The target, a FabZ-family 3-hydroxyacyl-ACP dehydratase from Streptococcus: MDKISMIDNIIYLDTHRIITERRLTMSEDVFGDHFPLFPVLPGVLLLEMISQSLTLFLASFQFPNFFELNFEKVKFQNYARPGDCLKAEIVLKKETIKEYTFSADIKTDTKSIAKIKKIKIIKKGY

The starting binder, a nanobody: EVQLVESGGGLVQPGGSLRLSCAASGVIRNVLVMGWFRQAPGKGREFVATHLNYGNSDRTNYADSVKGRFTISRDNAGNSVYLQMNSLRAEDTAVYYCLFATPRGGFPFGYDEYWGQGTQVTVSS

Predicted starting complex, target first:
Amino acid sequence: MDKISMIDNIIYLDTHRIITERRLTMSEDVFGDHFPLFPVLPGVLLLEMISQSLTLFLASFQFPNFFELNFEKVKFQNYARPGDCLKAEIVLKKETIKEYTFSADIKTDTKSIAKIKKIKIIKKGY
Amino acid sequence: EVQLVESGGGLVQPGGSLRLSCAASGVIRNVLVMGWFRQAPGKGREFVATHLNYGNSDRTNYADSVKGRFTISRDNAGNSVYLQMNSLRAEDTAVYYCLFATPRGGFPFGYDEYWGQGTQVTVSS
């Protein structure tokens, strides 16, 4: 696994949701040369945090098939910066014969970072 | 190909105990989840207990029907997972399967799974 880990801890996990945590420090490679005078976490890594959290959730409770992941209605509301402790909450909203639907919210104690109203995962065979 | 082999099933009276074992035939790298699922005749396979290991987290999860009676554990090498089943009831009768799940890198996201062939647990007077 060569990806940057966006998850330090799993705070909560049951059959309906997962909450993960990632503390951002000044020495993080994720801040590299992106905005060197005002370091911020790229939005693609926020989506990666959600993708990794979903993988842990699905592996824990579901019999996995290969899935296609679609993010819909993504809102990036504030920058994530060194020193922030990100919490990602991902909630199972709906399951049908063809797909799972989730929502996700990434925030700190003081600010909302990103919200995704609809994340669709297509079940294998559809 | 790595295979998972369950053992420890059998016939037991209500209130009794069994310990299931599951061993991988070789090394499976980067195991995220080790767990137990069960299937009673004519029913779908259902979640029993999982052990999730990722980052700084080491978590166990149990189905409501087994909480307080079953305990999942694993060996230090990560090649084996166990299920201690206490206070067994007739409704625990099923074939028990072990699962190891590993991350699937890149996009699309996901994980690969390894399943055992199952061990029968029968709880009957």

The site combines a helical surface (including Leu56, Ala59 and Phe61), a strand from Asp8 to Asp14, and neighbouring loops. The binder's CDR2 loop lies along the strand, while CDR1, CDR3 and several framework residues cover the helical surface and the loop beyond it. Numbering is sequential along each chain, not by an antibody scheme.

Every structure and outcome here is computed, and none is measured. Each step makes replacements in the template, the best design so far, which at first is the starting binder.

## Step 1: positions 52 and 56

L52F+N56S is predicted to bind far worse than the template. In CDR2, Leu52 rests on target Ile10, and Asn56 makes a backbone-to-backbone hydrogen bond with target Asp8. The variant has no reliable docked position. Serine has the same backbone groups, so crowding by the phenylalanine ring is plausible, though unproven.

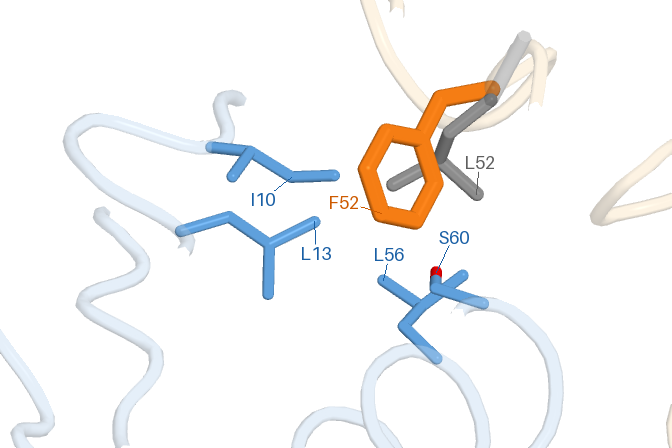
L52F near target Ile10, Leu13, Leu56 and Ser60, with the old side chain gray, the new one orange and target residues blue. The close-ups each come from a single predicted structure, whose polar contacts are dashed; only those that persist from model to model count as bonds in the text.

## Step 2: positions 108 and 113

With P108L+E113N, the binder is expected to bind much more strongly. In CDR3, Pro108 has no lasting contact, while leucine grazes target Lys3, Glu48 and Ser51. Glu113 only brushes target Phe63, whereas asparagine hydrogen-bonds to target Gln62. That bond may help, as may freeing the loop from proline's rigid ring. This variant becomes the template.

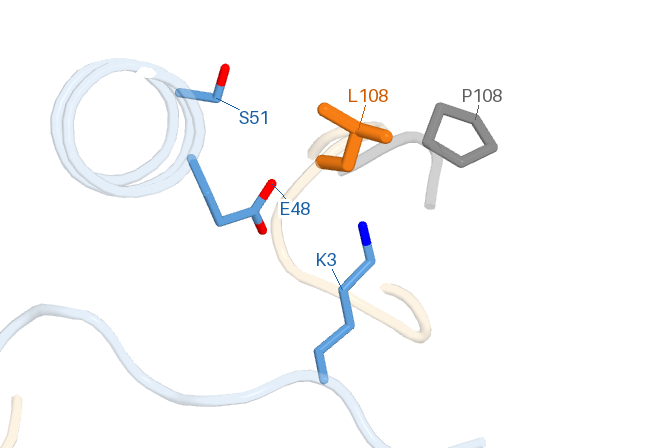
P108L near target Lys3, Glu48 and Ser51, with the old binder laid onto the new pose.

## Step 3: positions 50 and 108

The modelled interaction of T50N+L108Y loses strength. Asn50 keeps threonine's hydrogen bond to the backbone of target Ser60 but loses its close fit there. Tyr108 leans on target Lys3 and Glu48 more than leucine does. Binder Arg59 gains contact with target Tyr12 but drops its bond to the target's Ile10 backbone. The losses apparently outweigh the gains, and the template stays.

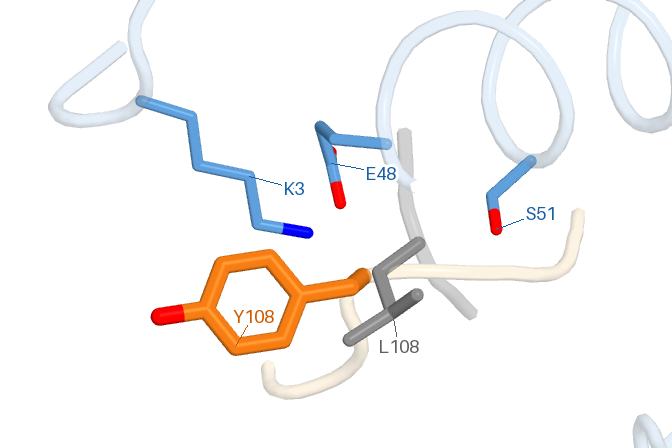
L108Y near target Lys3, Glu48 and Ser51.

## Step 4: positions 107 and 111

With F107S+Y111L, predicted association seems to hold. Serine gives up Phe107's contacts with target Gln52 and Thr55. Leu111 touches target Thr55 and Ala59 but cannot make tyrosine's hydrogen bonds to the backbone of target Leu58 and Phe63. The binder shifts, losing its Asn113 bond while its Leu108 settles against target Gln52 and Thr55, which perhaps compensates. The template is unchanged.

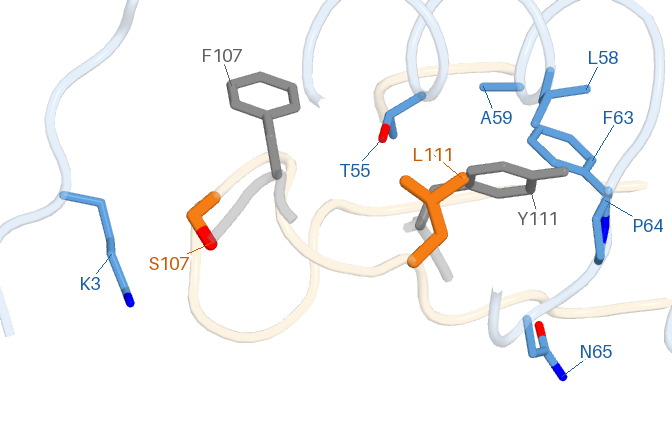
Y111L and F107S near target Lys3, Thr55, Leu58, Ala59 and Phe63.

## Step 5: positions 57 and 110

S57L+G110S is computed to be highly unfavorable for binding. Ser57 sits against target Ile10 and hydrogen-bonds to its backbone, while Gly110 skims target Thr55. No convincing complex emerges. Leucine lacks serine's hydroxyl, and any side chain at 110 restricts backbone shapes open to glycine, so either replacement could be responsible.

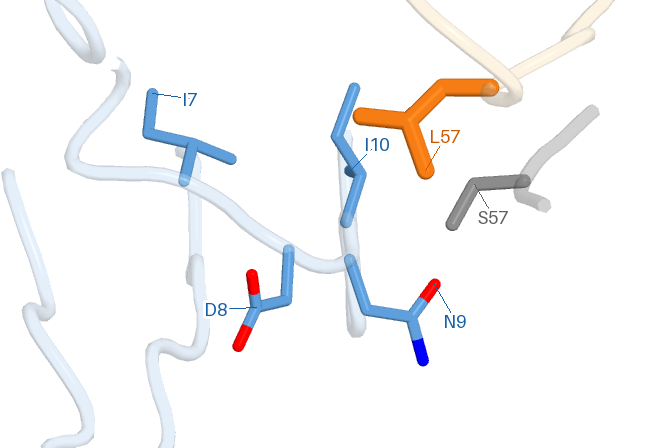
S57L beside target Ile7, Asp8, Asn9 and Ile10.

## Step 6: positions 57 and 110

With S57N+G110D, the predicted interaction suffers. Asn57 keeps the bond to target Ile10, adds one to the backbone of target Asp8 and touches target Asn9. Asp110 merely brushes target Phe66, and neighbouring binder Tyr111 loses its hydrogen bond and contact with target Leu58. This suggests that replacing the glycine disturbs CDR3. Neither replacement is kept.

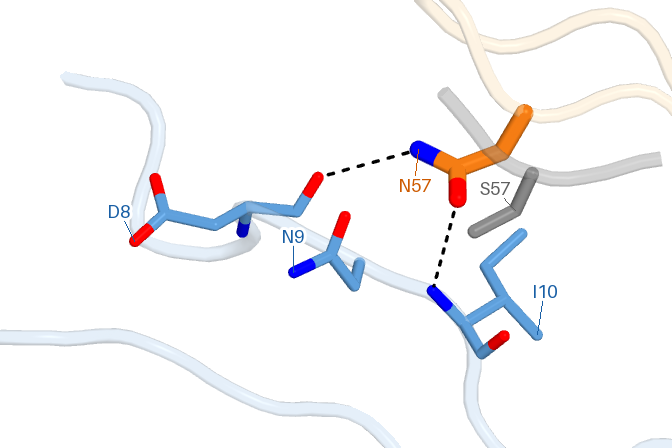
S57N beside target Asp8, Asn9 and Ile10.

## Step 7: positions 55 and 106

G55K+G106S comes out better than the template in the prediction. Gly55 hardly reaches target Asp8. Lysine lies against that acidic residue, a natural partner for a positive charge, and hydrogen-bonds to target Ser5 and the Ile7 backbone. Ser106 loses glycine's faint contact with target Lys3. Binder Tyr54 also gains target Ile10, and binder Phe107 gains target Lys3 and Ile4. Lysine is the likelier contributor, though not tested alone. Both replacements enter the template.

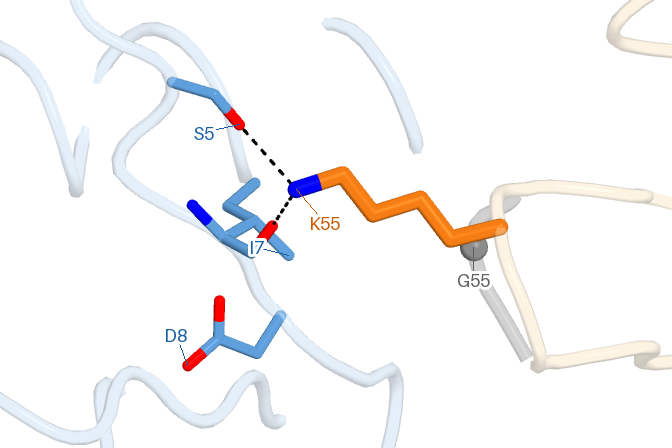
G55K near target Ser5, Ile7 and Asp8.

## Step 8: positions 52 and 108

The L52I+L108F binder is expected to bind less tightly. Leu52 bridges target Ile10, Leu13 and Leu56; isoleucine, branching closer to the backbone, exchanges that Leu56 contact for target Ser60. Leu108 also rests on target Leu56, whereas phenylalanine only grazes target Glu48. Binder Phe107 loses target Lys3, Ile4 and Ser5. Uncovering the hydrophobic target Leu56 probably contributes, and the template stays.

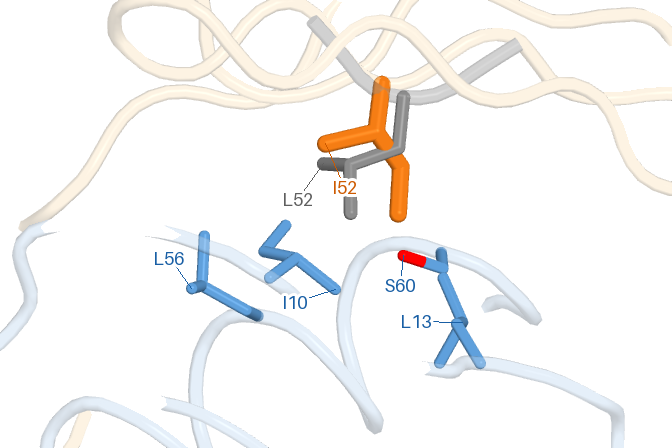
L52I among target Ile10, Leu13, Leu56 and Ser60.

## Step 9: positions 33 and 110

The modelled interaction of V33N+G110Y loses a great deal of strength. In CDR1, Val33 covers target Ala59 and Ser60. Asparagine hydrogen-bonds to the backbone of that alanine but leaves the serine. Tyr110 reaches target Phe66, far from glycine's light touch on target Thr55. Binder Phe37 moves from target Phe61 and Gln62 to Phe63, and binder Lys55 loses target Asp8. The new contacts seem to come at the expense of the overall fit.

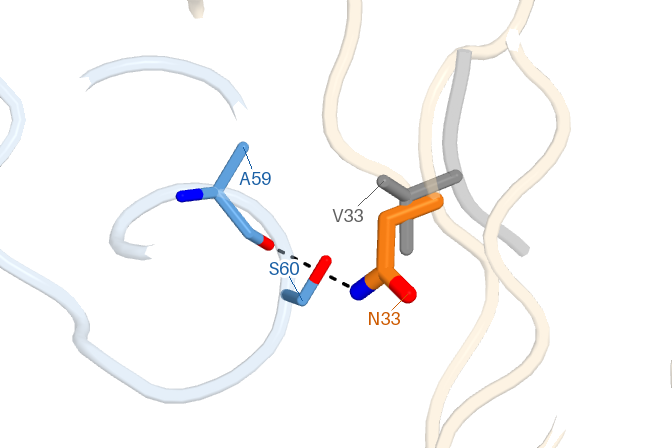
V33N beside target Ala59 and Ser60.

## Step 10: positions 53, 101 and 109

With N53S+A101V+F109R, predicted association seems to improve. Position 53 has no lasting contact before or after. Val101 keeps alanine's faint contact with target Gln62 and adds another with target Ala59. Phe109 lies against target Lys3 and Glu48, whereas arginine puts a like charge near that lysine. Binder Asn61 also loses contact with target Leu13. These contacts do not explain the gain. All three replacements join the template.

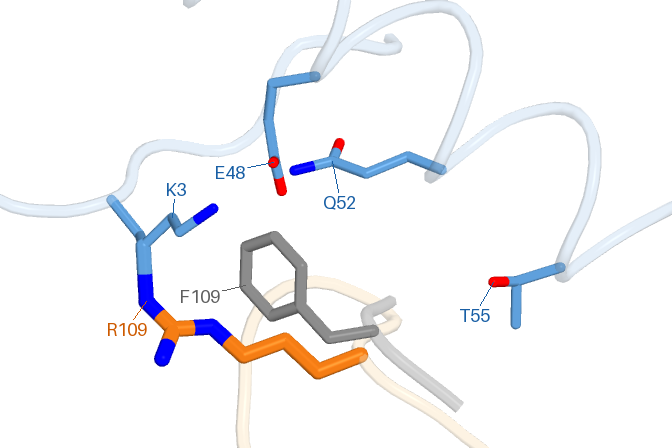
F109R near target Lys3, Glu48, Gln52 and Thr55.

## Step 11: positions 102 and 111

T102V+Y111L is computed to be roughly neutral for binding. Position 102 makes no lasting contact either way. Tyr111 rests on target Leu58 and Ala59, while leucine meets target Thr55. Binder Leu52 loses target Leu56, and binder Leu108 loses its backbone bond to target Thr55. As in step 4, the ring at 111 appears dispensable. The template stands.

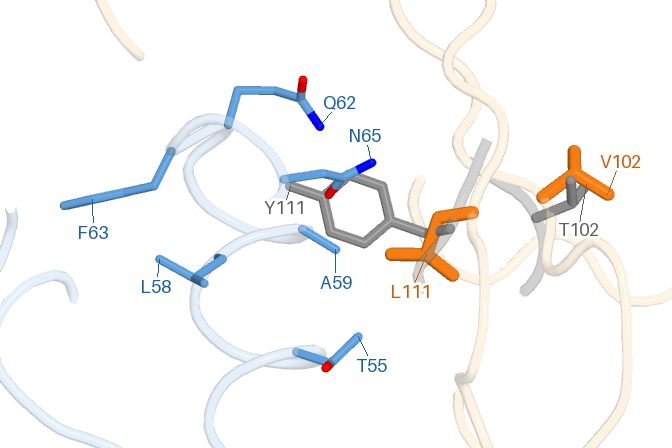
Y111L and T102V, with target Thr55, Leu58, Ala59 and Gln62.

## Step 12: positions 54, 107 and 108

With Y54P+F107M+L108Y, the predicted interaction suffers badly. Tyr54 hydrogen-bonds to target Ser5 and covers target Ile7, Ile10 and Leu56. Phe107 lies along target Lys3 to Ser5, and Leu108 against target Gln52, Thr55 and Leu56. The variant finds no dependable placement. Proline offers neither tyrosine's reach nor its hydroxyl, but three anchors change together, so blame cannot be assigned.

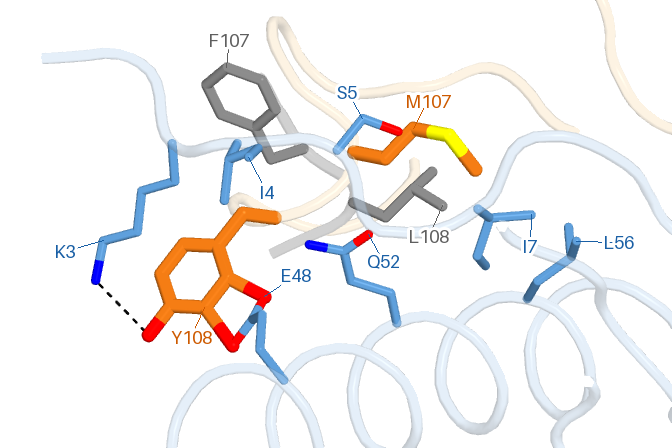
F107M and L108Y near target Lys3, Ile4, Ser5, Gln52 and Leu56.

## Step 13: positions 52 and 54

L52I+Y54D ranks far below the template in predicted binding. Leu52 and Tyr54 share the hydrophobic patch around target Ile10 and Leu56, and the variant cannot be docked with confidence. Ile52 still allows docking in step 8, which casts suspicion on the aspartate, a short, charged side chain facing an oily surface.

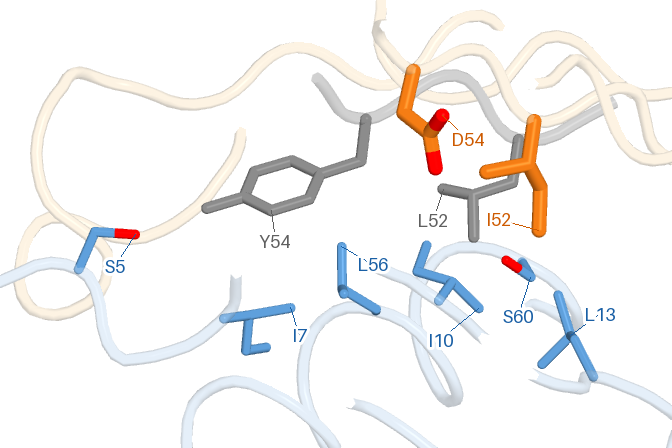
Y54D and L52I near target Ser5, Ile7, Ile10 and Leu56, with the variant laid onto the earlier design's pose.

## Step 14: positions 52 and 108

The L52K+L108Y binder is expected to bind far more weakly. Both original leucines touch target Leu56, and no trustworthy complex forms without them. Lysine would probably bury a charge beside target Ile10 and Leu13, and tyrosine at 108 has appeared only in variants predicted to be weaker.

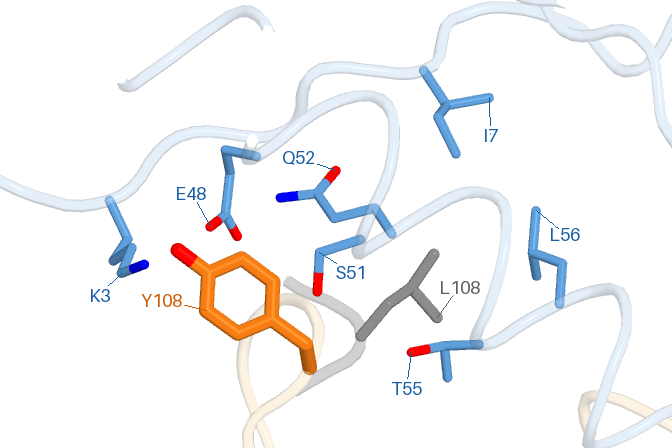
L108Y near target Gln52, Thr55 and Leu56, with the variant laid onto the earlier design's pose.

## Step 15: positions 50 and 54

The modelled interaction of T50K+Y54F weakens sharply. Thr50 fits against target Ser60 and bonds to its backbone, where lysine may be too long. Phenylalanine keeps Tyr54's ring but lacks the hydroxyl for bonding to target Ser5. The variant's placement is too uncertain to show which matters more.

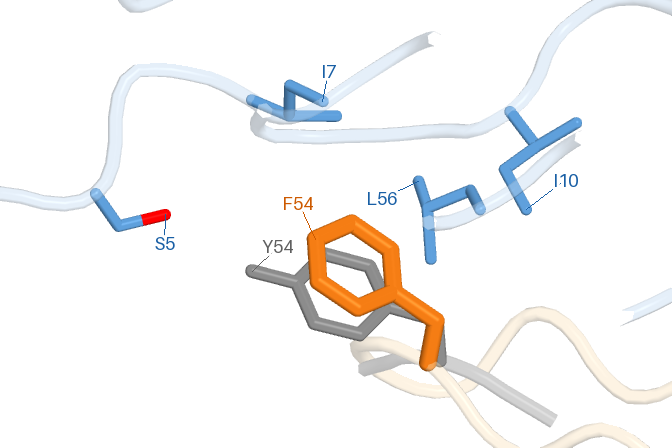
Y54F near target Ser5, Ile7, Ile10 and Leu56.

## Step 16: positions 107 and 109

With F107I+R109Y, predicted association appears about unchanged. Ile107 leaves phenylalanine's place along target Lys3 to Ser5 for target Thr55 and Leu56, which binder Leu108 gives up in favor of target Lys3. Tyr109 removes the like charge but hardly touches that lysine. Neighbouring CDR3 residues seem able to trade roles. The template is retained.

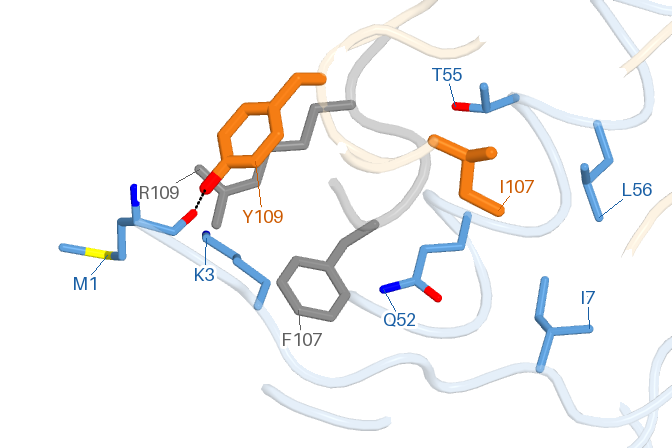
F107I and R109Y near target Lys3, Thr55 and Leu56, with the old binder laid onto the new pose.

## What this target wants

The overall best design, from step 10, carries N53S+G55K+A101V+G106S+P108L+F109R+E113N. Its interface is confidently modelled, and its predicted binding is far better than the starting binder's.

Its sequence: EVQLVESGGGLVQPGGSLRLSCAASGVIRNVLVMGWFRQAPGKGREFVATHLSYKNSDRTNYADSVKGRFTISRDNAGNSVYLQMNSLRAEDTAVYYCLFVTPRGSFLRGYDNYWGQGTQVTVSS

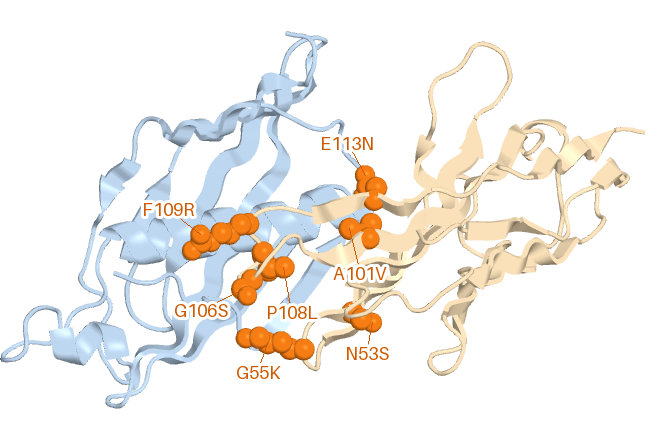
The whole final complex, with the target pale blue, the binder pale orange and side chains that differ from the start as orange spheres.

The predictions favor a hydrophobic centre with polar edges. Binder Leu52 and Tyr54 cover the patch formed by target Ile7, Ile10, Leu13 and Leu56. Beside them, binder Lys55, Ser57 and Arg59 supply hydrogen bonds along the target's strand and adjoining loop. Compact Val33 and Thr50 fit the helix around target Ser60, while framework Phe37 and Phe47 meet target Phe61.

In CDR3, the predictions favor leucine at 108 against the helix, glycine at 110 and asparagine at 113 facing target Gln62. Positions 107, 109 and 111 appear more tolerant.

They argue against charges at 52 or 54, other departures from Leu52 and Tyr54, larger residues at 50 or 57, asparagine at 33, rings at 108 and any side chain at 110. Because replacements always come in groups, each preference remains an inference.